# Nanobody variants against a DUF2508 domain-containing protein

The target is a DUF2508 domain-containing protein from Clostridia.

Target sequence: MKLFQRGKGAEEDIYRRLSFDPDSNTLVEEIAQARQEIEDAYENFQNASDPDLIDCYIYRGNAAWKRYRFLLRQAKMI

Starting nanobody, numbered sequentially along the chain: EVQLVESGGRLVRTGGSLRLSCAASGFTSDDYWMGWFRQAPGKEREVVAAIVVAIPVTWHADFVKGRFTISRDNAKNTVYLQMNSLKPEDTAVYYCAAARDPPNPLSPEDYDYWGQGTQVTVSS

A model of the two together, with the target as the first chain:
Amino acid sequence: MKLFQRGKGAEEDIYRRLSFDPDSNTLVEEIAQARQEIEDAYENFQNASDPDLIDCYIYRGNAAWKRYRFLLRQAKMI
Amino acid sequence: EVQLVESGGRLVRTGGSLRLSCAASGFTSDDYWMGWFRQAPGKEREVVAAIVVAIPVTWHADFVKGRFTISRDNAKNTVYLQMNSLKPEDTAVYYCAAARDPPNPLSPEDYDYWGQGTQVTVSS
Repeated sequence: MKLFQRGKGAEEDIYRRLSFDPDSNTLVEEIAQARQEIEDAYENFQNASDPDLIDCYIYRGNAAWKRYRFLLRQAKMI
Repeated sequence: EVQLVESGGRLVRTGGSLRLSCAASGFTSDDYWMGWFRQAPGKEREVVAAIVVAIPVTWHADFVKGRFTISRDNAKNTVYLQMNSLKPEDTAVYYCAAARDPPNPLSPEDYDYWGQGTQVTVSS
């Protein structure tokens, strides 16, 4: 069960605007993928016990967050 | 200026429940991390839970998994820690903290802003 509420309004507004862009399907897919990568990395971090593996998932999550932030900026420029 | 104010800490019996609040002000966007830490006397400060406010995504330390839940008010300025099935080992000062860049959530040094703390005491 998810322990947080989705930011439905913000992403929904982005998706609405992107529906009129010929390449919007790719950007929408990349945003969704980056969000999923963040969630997966932190879930794996919670389940890991080896110190090196814990660090790995922290780094992956933080990298995915940076990518997510970049993609949202691109979407706002359209 | 960013300010964090914790509240809700008190004395509670083993098995009880408690909800901590962290009111945040001074942030101009949702683009930040918040976390709960705790420090018992003579021990190092340790991470309890963290949340990415904008997305949101949550994380919990293994020693609280299934008992504590970090969450956020949809009005965007308050983060909570719901604490269930409390044990005497949970006795500590609880701090909320925030960072603008993604921190290492295990590393208190990566968080830029801190509250003053709220005392939680769990009695037998």

All structures and binding outcomes here are computed predictions, not laboratory measurements.

## CDR2 and its companion loops

Problem: The starting nanobody is the incumbent, and it has no reliable pose from which to read contacts. With asparagine in place of its CDR2 residue Thr58, is predicted binding tightened or loosened?

Solution: Seemingly neither. Exchanging one small polar side chain for another leaves the pose uncertain.

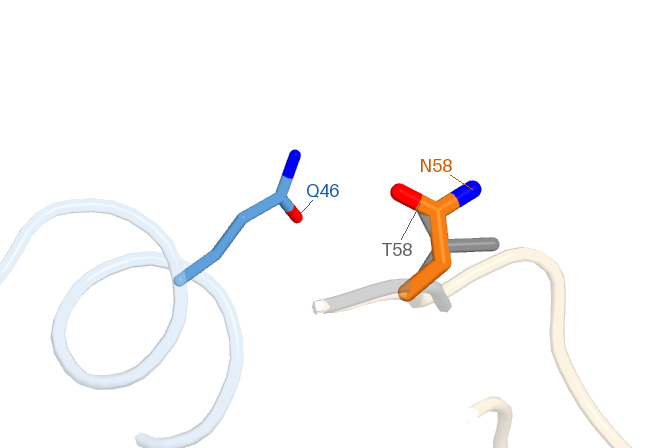
Asparagine (orange) in place of Thr58 (gray) is shown with target Gln46 (blue), the old binder laid onto the new pose. These views use one predicted model apiece and draw its polar contacts as dashes; a bond that most other predictions lack is treated as absent in the text.

Problem: Is the effect of alanine in place of Thr58 on predicted affinity positive, negative, or null?

Solution: Null. Removing the hydroxyl and the branch makes little difference in this background, and the candidate's placement remains unclear.

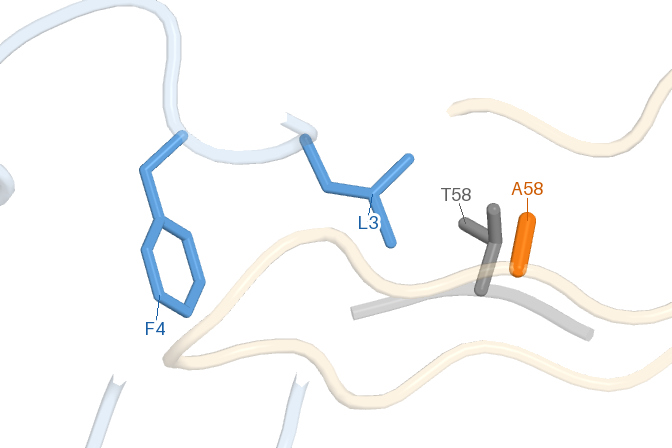
Alanine in place of Thr58 is shown with target Leu3 and Phe4.

Problem: Tyrosine in place of Ile55 in CDR2, plus tryptophan in place of Asp101 in CDR3: keep or toss?

Solution: Toss; predicted binding worsens. No dependable pose emerges. Added bulk or the lost negative charge could be responsible, but the two replacements cannot be judged separately.

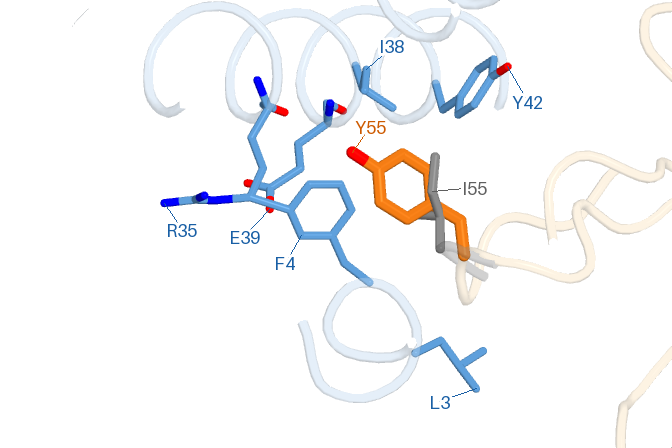
An overlay shows tyrosine in place of Ile55, with target residues including Arg35, Ile38, Glu39 and Tyr42.

Problem: The claim is that serine in place of Thr58 makes a better predicted binder than the incumbent. Agree or disagree?

Solution: Disagree; it's about equal. Serine keeps the hydroxyl and drops a methyl group, without settling the pose.

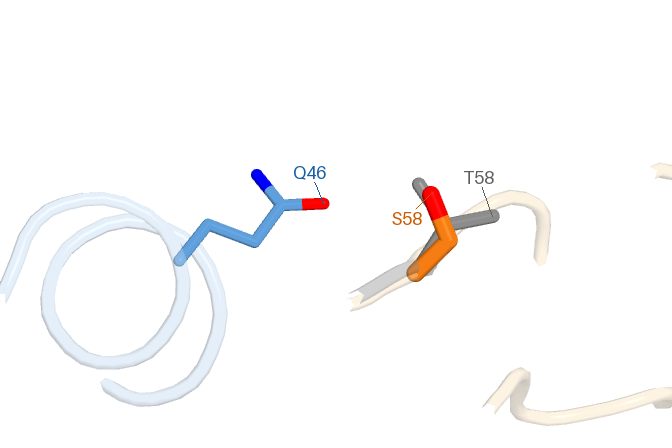
An overlay shows serine in place of Thr58, with target Gln46.

Problem: A candidate has asparagine in place of Asp31 in CDR1 and phenylalanine in place of Asp101 in CDR3. Does this compromise binding?

Solution: Yes, predicted binding is compromised. Both replacements remove a negative charge, which may matter to this target, though there are no trustworthy contacts to confirm that or to single out either one.

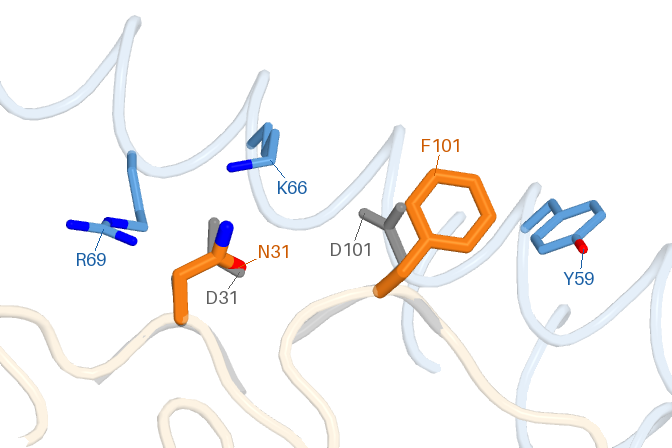
An overlay shows asparagine in place of Asp31 and phenylalanine in place of Asp101, with target Tyr59, Lys66 and Arg69.

Problem: With glutamate in place of Thr58, is modelled binding tightened or loosened?

Solution: Neither, by the look of it. The pose is still in doubt, and extra negative charge at this CDR2 position brings no evident benefit.

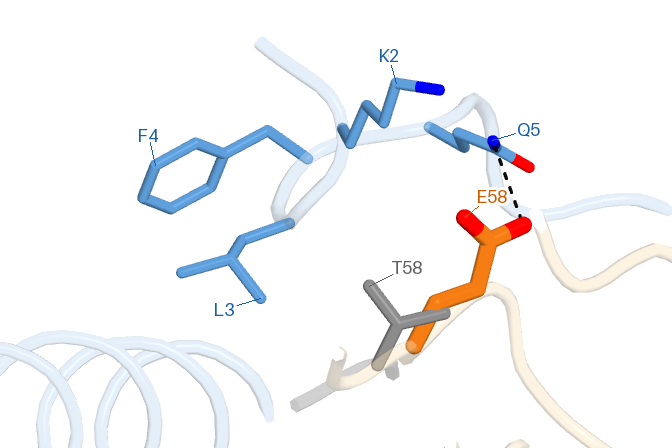
Glutamate in place of Thr58 appears with target Lys2, Leu3, Phe4 and Gln5.

Problem: CDR2 takes phenylalanine in place of Ile55 and valine in place of Pro56. Is the effect on predicted affinity positive, negative, or null?

Solution: Null. The loop stays hydrophobic while losing proline's backbone constraint, and where it meets the target is unresolved.

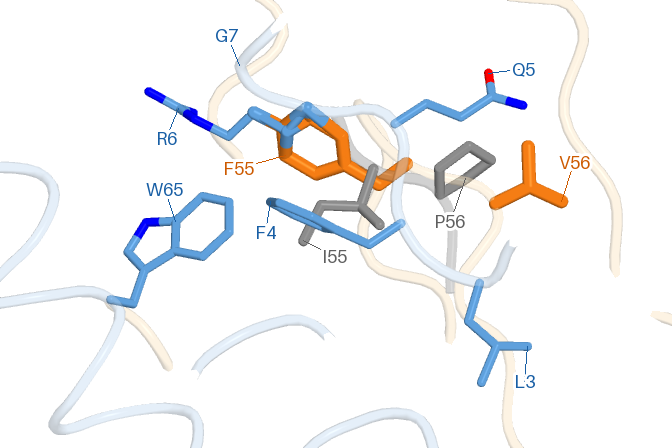
An overlay shows phenylalanine in place of Ile55 and valine in place of Pro56, with target Leu3 through Gly7 and Trp65.

Problem: Tyrosine in place of Val52 and leucine in place of Pro56, both in CDR2: keep or toss?

Solution: Toss; computed binding worsens. The larger side chains may be hard to accommodate, but that is a guess, since neither is tested alone and the candidate has no convincing pose.

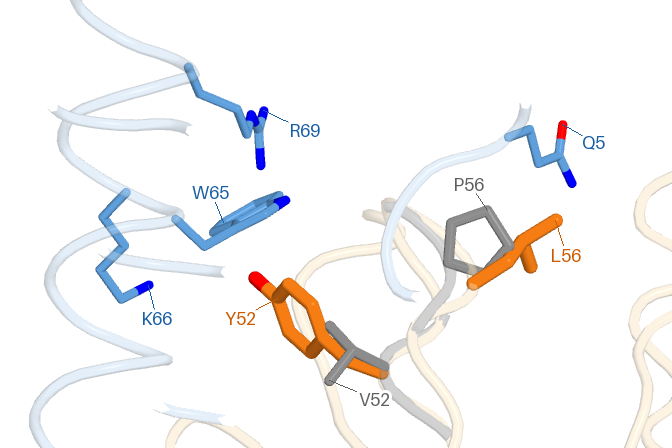
An overlay shows tyrosine in place of Val52 and leucine in place of Pro56, with target Gln5, Trp65, Lys66 and Arg69.

## CDR1 and the far end of CDR2

Problem: The incumbent is still the starting nanobody, whose CDR1 contacts are unknown. Glutamate in place of Asp31 is claimed to improve predicted binding. Agree or disagree?

Solution: Disagree; it's about equal. Glu31 does rest against target Trp65 and form a salt bridge with target Arg69. An acid thus seems compatible with this patch, but the replacement is not carried forward.

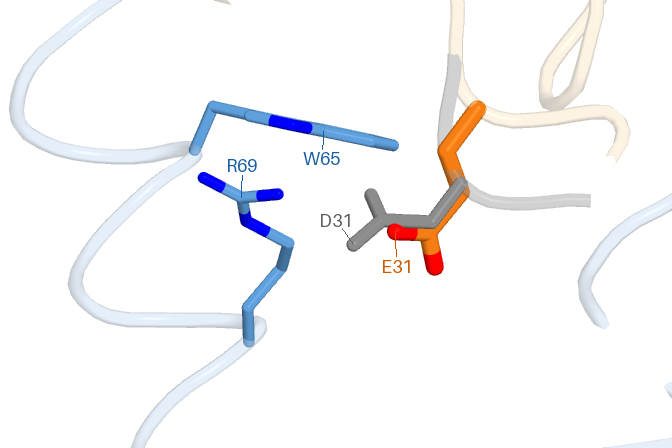
Glutamate in place of Asp31 is drawn with target Trp65 and Arg69.

Problem: Does phenylalanine in place of Pro56 in CDR2 compromise binding?

Solution: No, predicted binding holds level. An aromatic ring seems tolerated here, although its partners cannot be assigned.

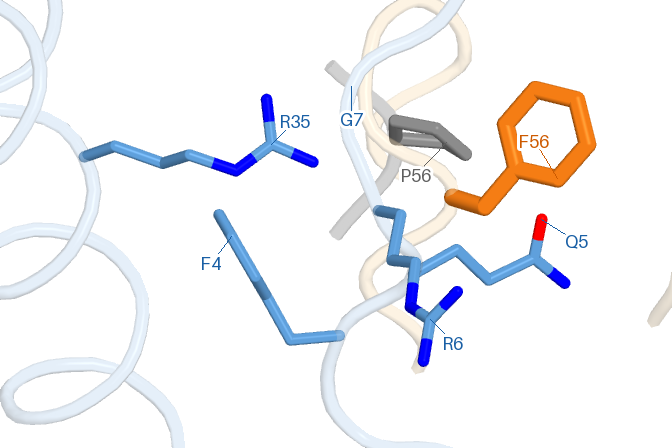
Phenylalanine in place of Pro56 appears with target Phe4 through Gly7 and Arg35.

Problem: With tyrosine in place of Trp59 in CDR2, is predicted binding tightened or loosened?

Solution: Seemingly neither. One aromatic residue may stand in for another, but with both poses uncertain, the evidence is thin.

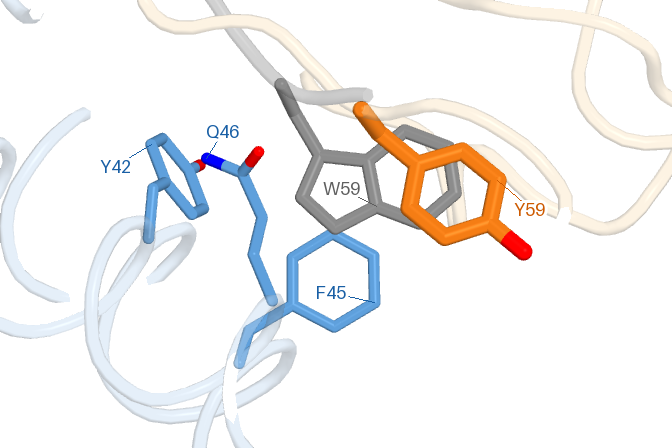
Tyrosine in place of Trp59 is shown with target Tyr42, Phe45 and Gln46.

Problem: Is the effect of valine in place of Thr58 on computed affinity positive, negative, or null?

Solution: Null. Valine has threonine's shape without its hydroxyl, and like the polar alternatives, it yields no well-defined complex.

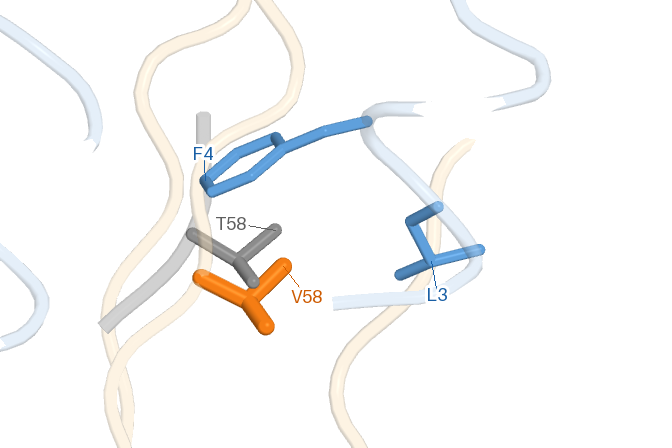
Valine in place of Thr58 is drawn with target Leu3 and Phe4.

## CDR3 and the middle of CDR2

Problem: Arginine in place of Pro105 in CDR3: keep or toss, binding-wise?

Solution: Toss; predicted binding worsens. A long, charged side chain may be a poor substitute for a compact ring that stiffens the loop, though no reliable contacts explain the loss.

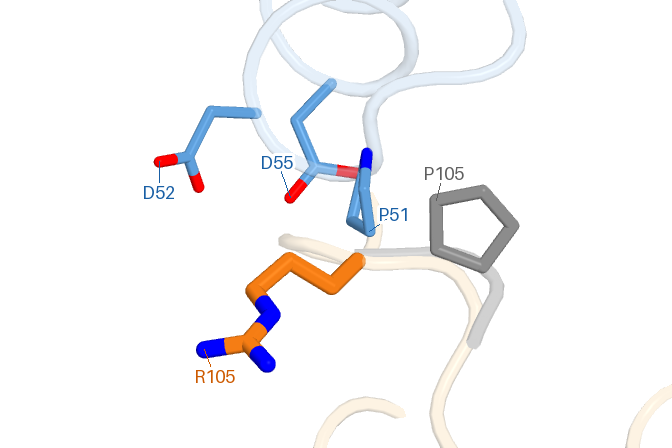
An overlay shows arginine in place of Pro105, with target Pro51, Asp52 and Asp55.

Problem: The claim is that glutamate in place of Val57 in CDR2 outdoes the incumbent. Agree or disagree?

Solution: Disagree; it is predicted to bind worse. The position may need a nonpolar side chain, but this candidate's pose is too uncertain to show why.

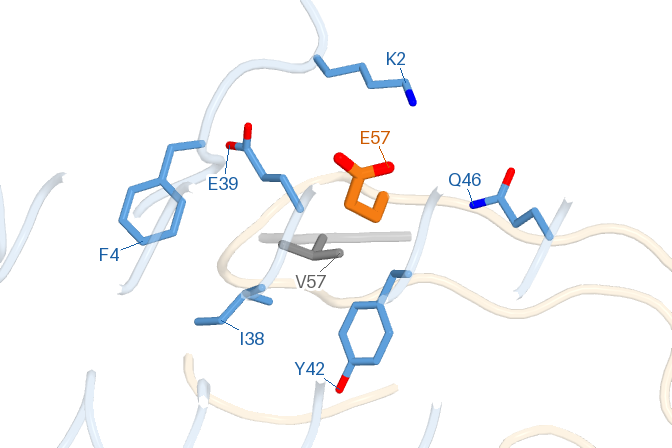
Glutamate in place of Val57 appears with target residues including Ile38, Glu39, Tyr42 and Gln46.

Problem: Does aspartate in place of Pro56 compromise binding?

Solution: No, modelled binding is about the same. The contacts remain unknown, but position 56 appears to accept an acid more readily than position 57 does.

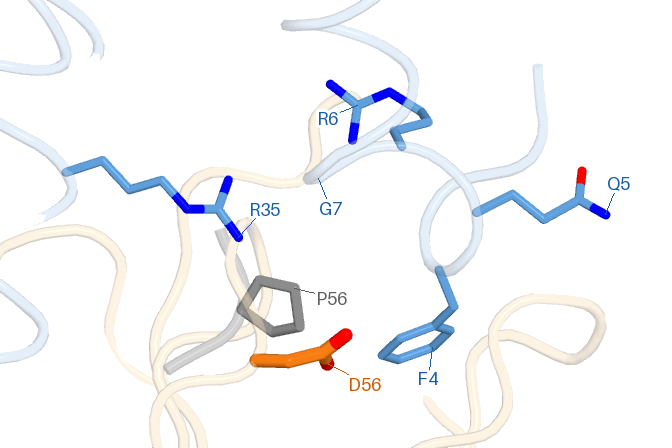
Aspartate in place of Pro56 is drawn with target Phe4 through Gly7 and Arg35.

Problem: A candidate has serine in place of Pro56 in CDR2 and aspartate in place of Arg100 in CDR3. Neither old residue has known contacts. Is predicted binding tightened or loosened?

Solution: Tightened, by the look of it, and both replacements pass into the new incumbent. Ser56 makes no consistent contact, while Asp100 forms a backbone hydrogen bond with target Arg69. Reversing a positive charge near that arginine plausibly relieves repulsion, but neither replacement is tested alone, so the gain belongs to the pair.

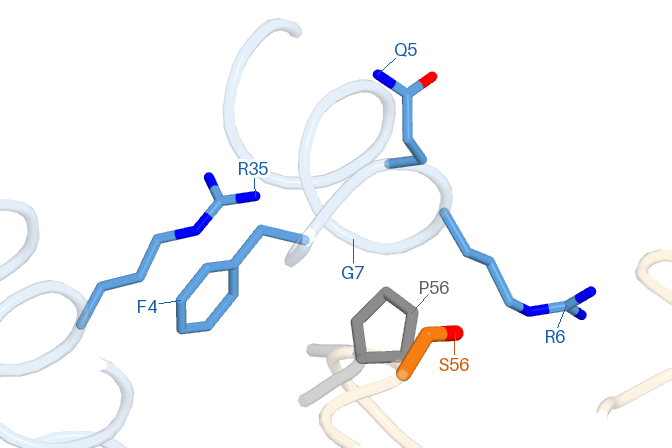
Serine in place of Pro56 is shown with target Phe4 through Gly7 and Arg35.

Problem: In the incumbent's CDR3, Pro103 makes a backbone hydrogen bond with target Asn62, and Asn104 grazes target Ile58 and Asn62. With asparagine in place of Pro103 and serine in place of Asn104, is the effect on predicted affinity positive, negative, or null?

Solution: Negative, so the incumbent stays. The candidate can no longer be placed with confidence. Proline may hold the backbone ready for its hydrogen bond, or the asparagine at 104 may support the loop; the paired change cannot distinguish these.

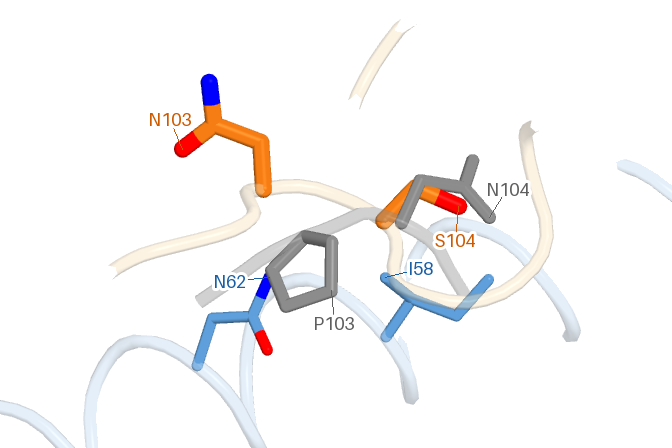
Asparagine in place of Pro103 and serine in place of Asn104 are laid onto the earlier pose, with target Ile58 and Asn62.

## CDR1 and CDR2 around target Tyr42

Problem: Trp33 in CDR1 lies against target Tyr42 and Trp65. Leucine in place of Trp33: keep or toss?

Solution: Keep; predicted binding improves greatly, and this candidate becomes the incumbent. Leu33 retains only the contact with Trp65, and the pose shifts. Binder Asp31 gains a backbone hydrogen bond with target Arg69. Meanwhile, binder Pro102 loses its packing against target Asn62 and Lys66, as does binder Pro105 against target Phe45.

Tryptophan may be too bulky beside the target's aromatic rings, whereas leucine stays hydrophobic and could let the nanobody seat better. A variant can evidently give up contacts and still be favored.

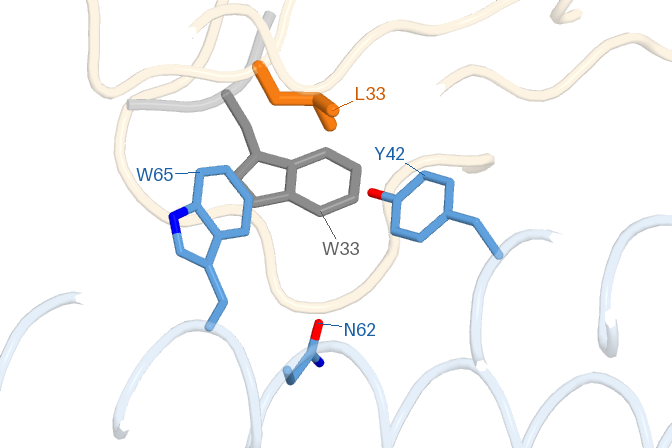
Leucine in place of Trp33 appears with target Tyr42, Asn62 and Trp65.

Problem: The incumbent's Thr58 only brushes target Tyr42 and Gln46. The claim is that alanine in place of Thr58 makes a better predicted binder in this background. Agree or disagree?

Solution: Agree, it is predicted to bind better, and the replacement is kept. Ala58 touches the same residues just as lightly, so local contacts do not explain the gain. Over in CDR3, Pro102 recovers its packing against target Asn62 and Lys66 and adds a backbone hydrogen bond with Asn62.

The effect is probably indirect, perhaps a small adjustment in seating. The same replacement is neutral in the starting nanobody, which suggests that it helps only once the rest of the interface is in place.

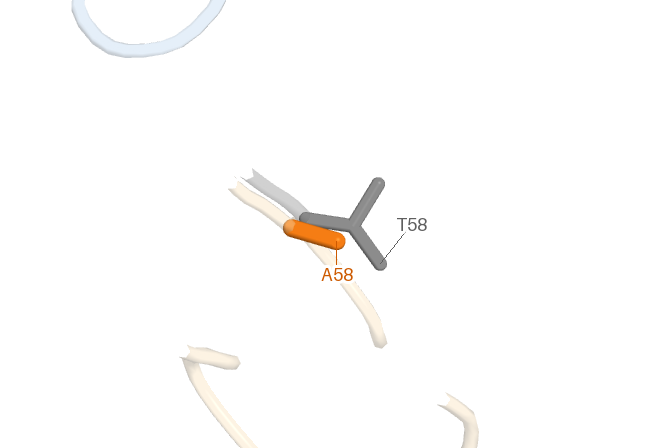
Alanine in place of Thr58 is shown with no target residue close enough to be drawn.

## The whole interface

The best design overall combines leucine in place of Trp33, serine in place of Pro56, alanine in place of Thr58 and aspartate in place of Arg100. It is predicted to bind far better than the start, with a confidently modelled interface.

Final sequence: EVQLVESGGRLVRTGGSLRLSCAASGFTSDDYLMGWFRQAPGKEREVVAAIVVAISVAWHADFVKGRFTISRDNAKNTVYLQMNSLKPEDTAVYYCAAADDPPNPLSPEDYDYWGQGTQVTVSS

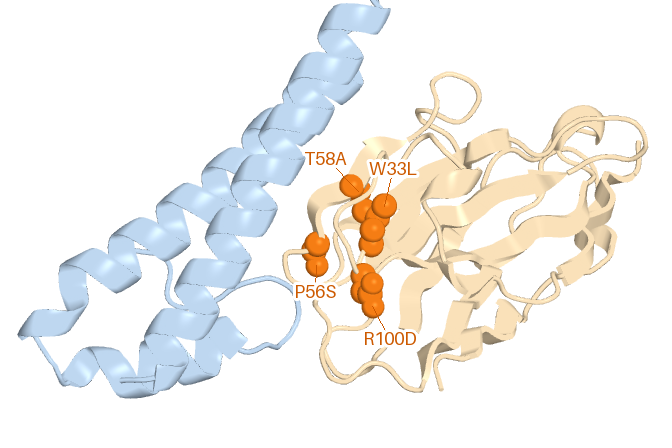
The final complex shows the target in pale blue and the binder in pale orange, with side chains that differ from the start as orange spheres.

The predictions favor acidic residues facing the target's basic Lys66 and Arg69. Binder Asp31 forms a salt bridge with Arg69 and a hydrogen bond with target Trp65, binder Asp101 pairs with Lys66, and binder Asp100 makes a backbone hydrogen bond with Arg69.

Along the target's helices, they favor hydrophobic side chains, mostly of moderate size. Binder Leu33 and Val52 meet target Trp65, with Val52 also reaching Tyr42. Binder Ile55 lies against target Arg35, Ile38 and Tyr68. Binder Val57 sits on target Glu39 and Tyr42, which may explain why an acid fares poorly there. The binder's larger Trp59 covers target Tyr42, Phe45 and Gln46, and framework His60 adds a backbone hydrogen bond with Gln46.

In CDR3, they favor preserving the proline-rich stretch. Pro102 and Pro103 make backbone hydrogen bonds with target Asn62, while binder Asn104, Pro105 and Leu106 gather on target Ile58, the last two also meeting Phe45. Binder positions 56 and 58 contribute little direct contact: the first seems permissive, and the second prefers alanine to threonine once the pose is established.

The predictions argue against tryptophan at binder position 33, glutamate at 57 and arginine at 105. Less certainly, because the evidence comes from paired replacements, they also discourage removing the acids at 31 and 101, enlarging Val52, or altering Pro103 and Asn104 together.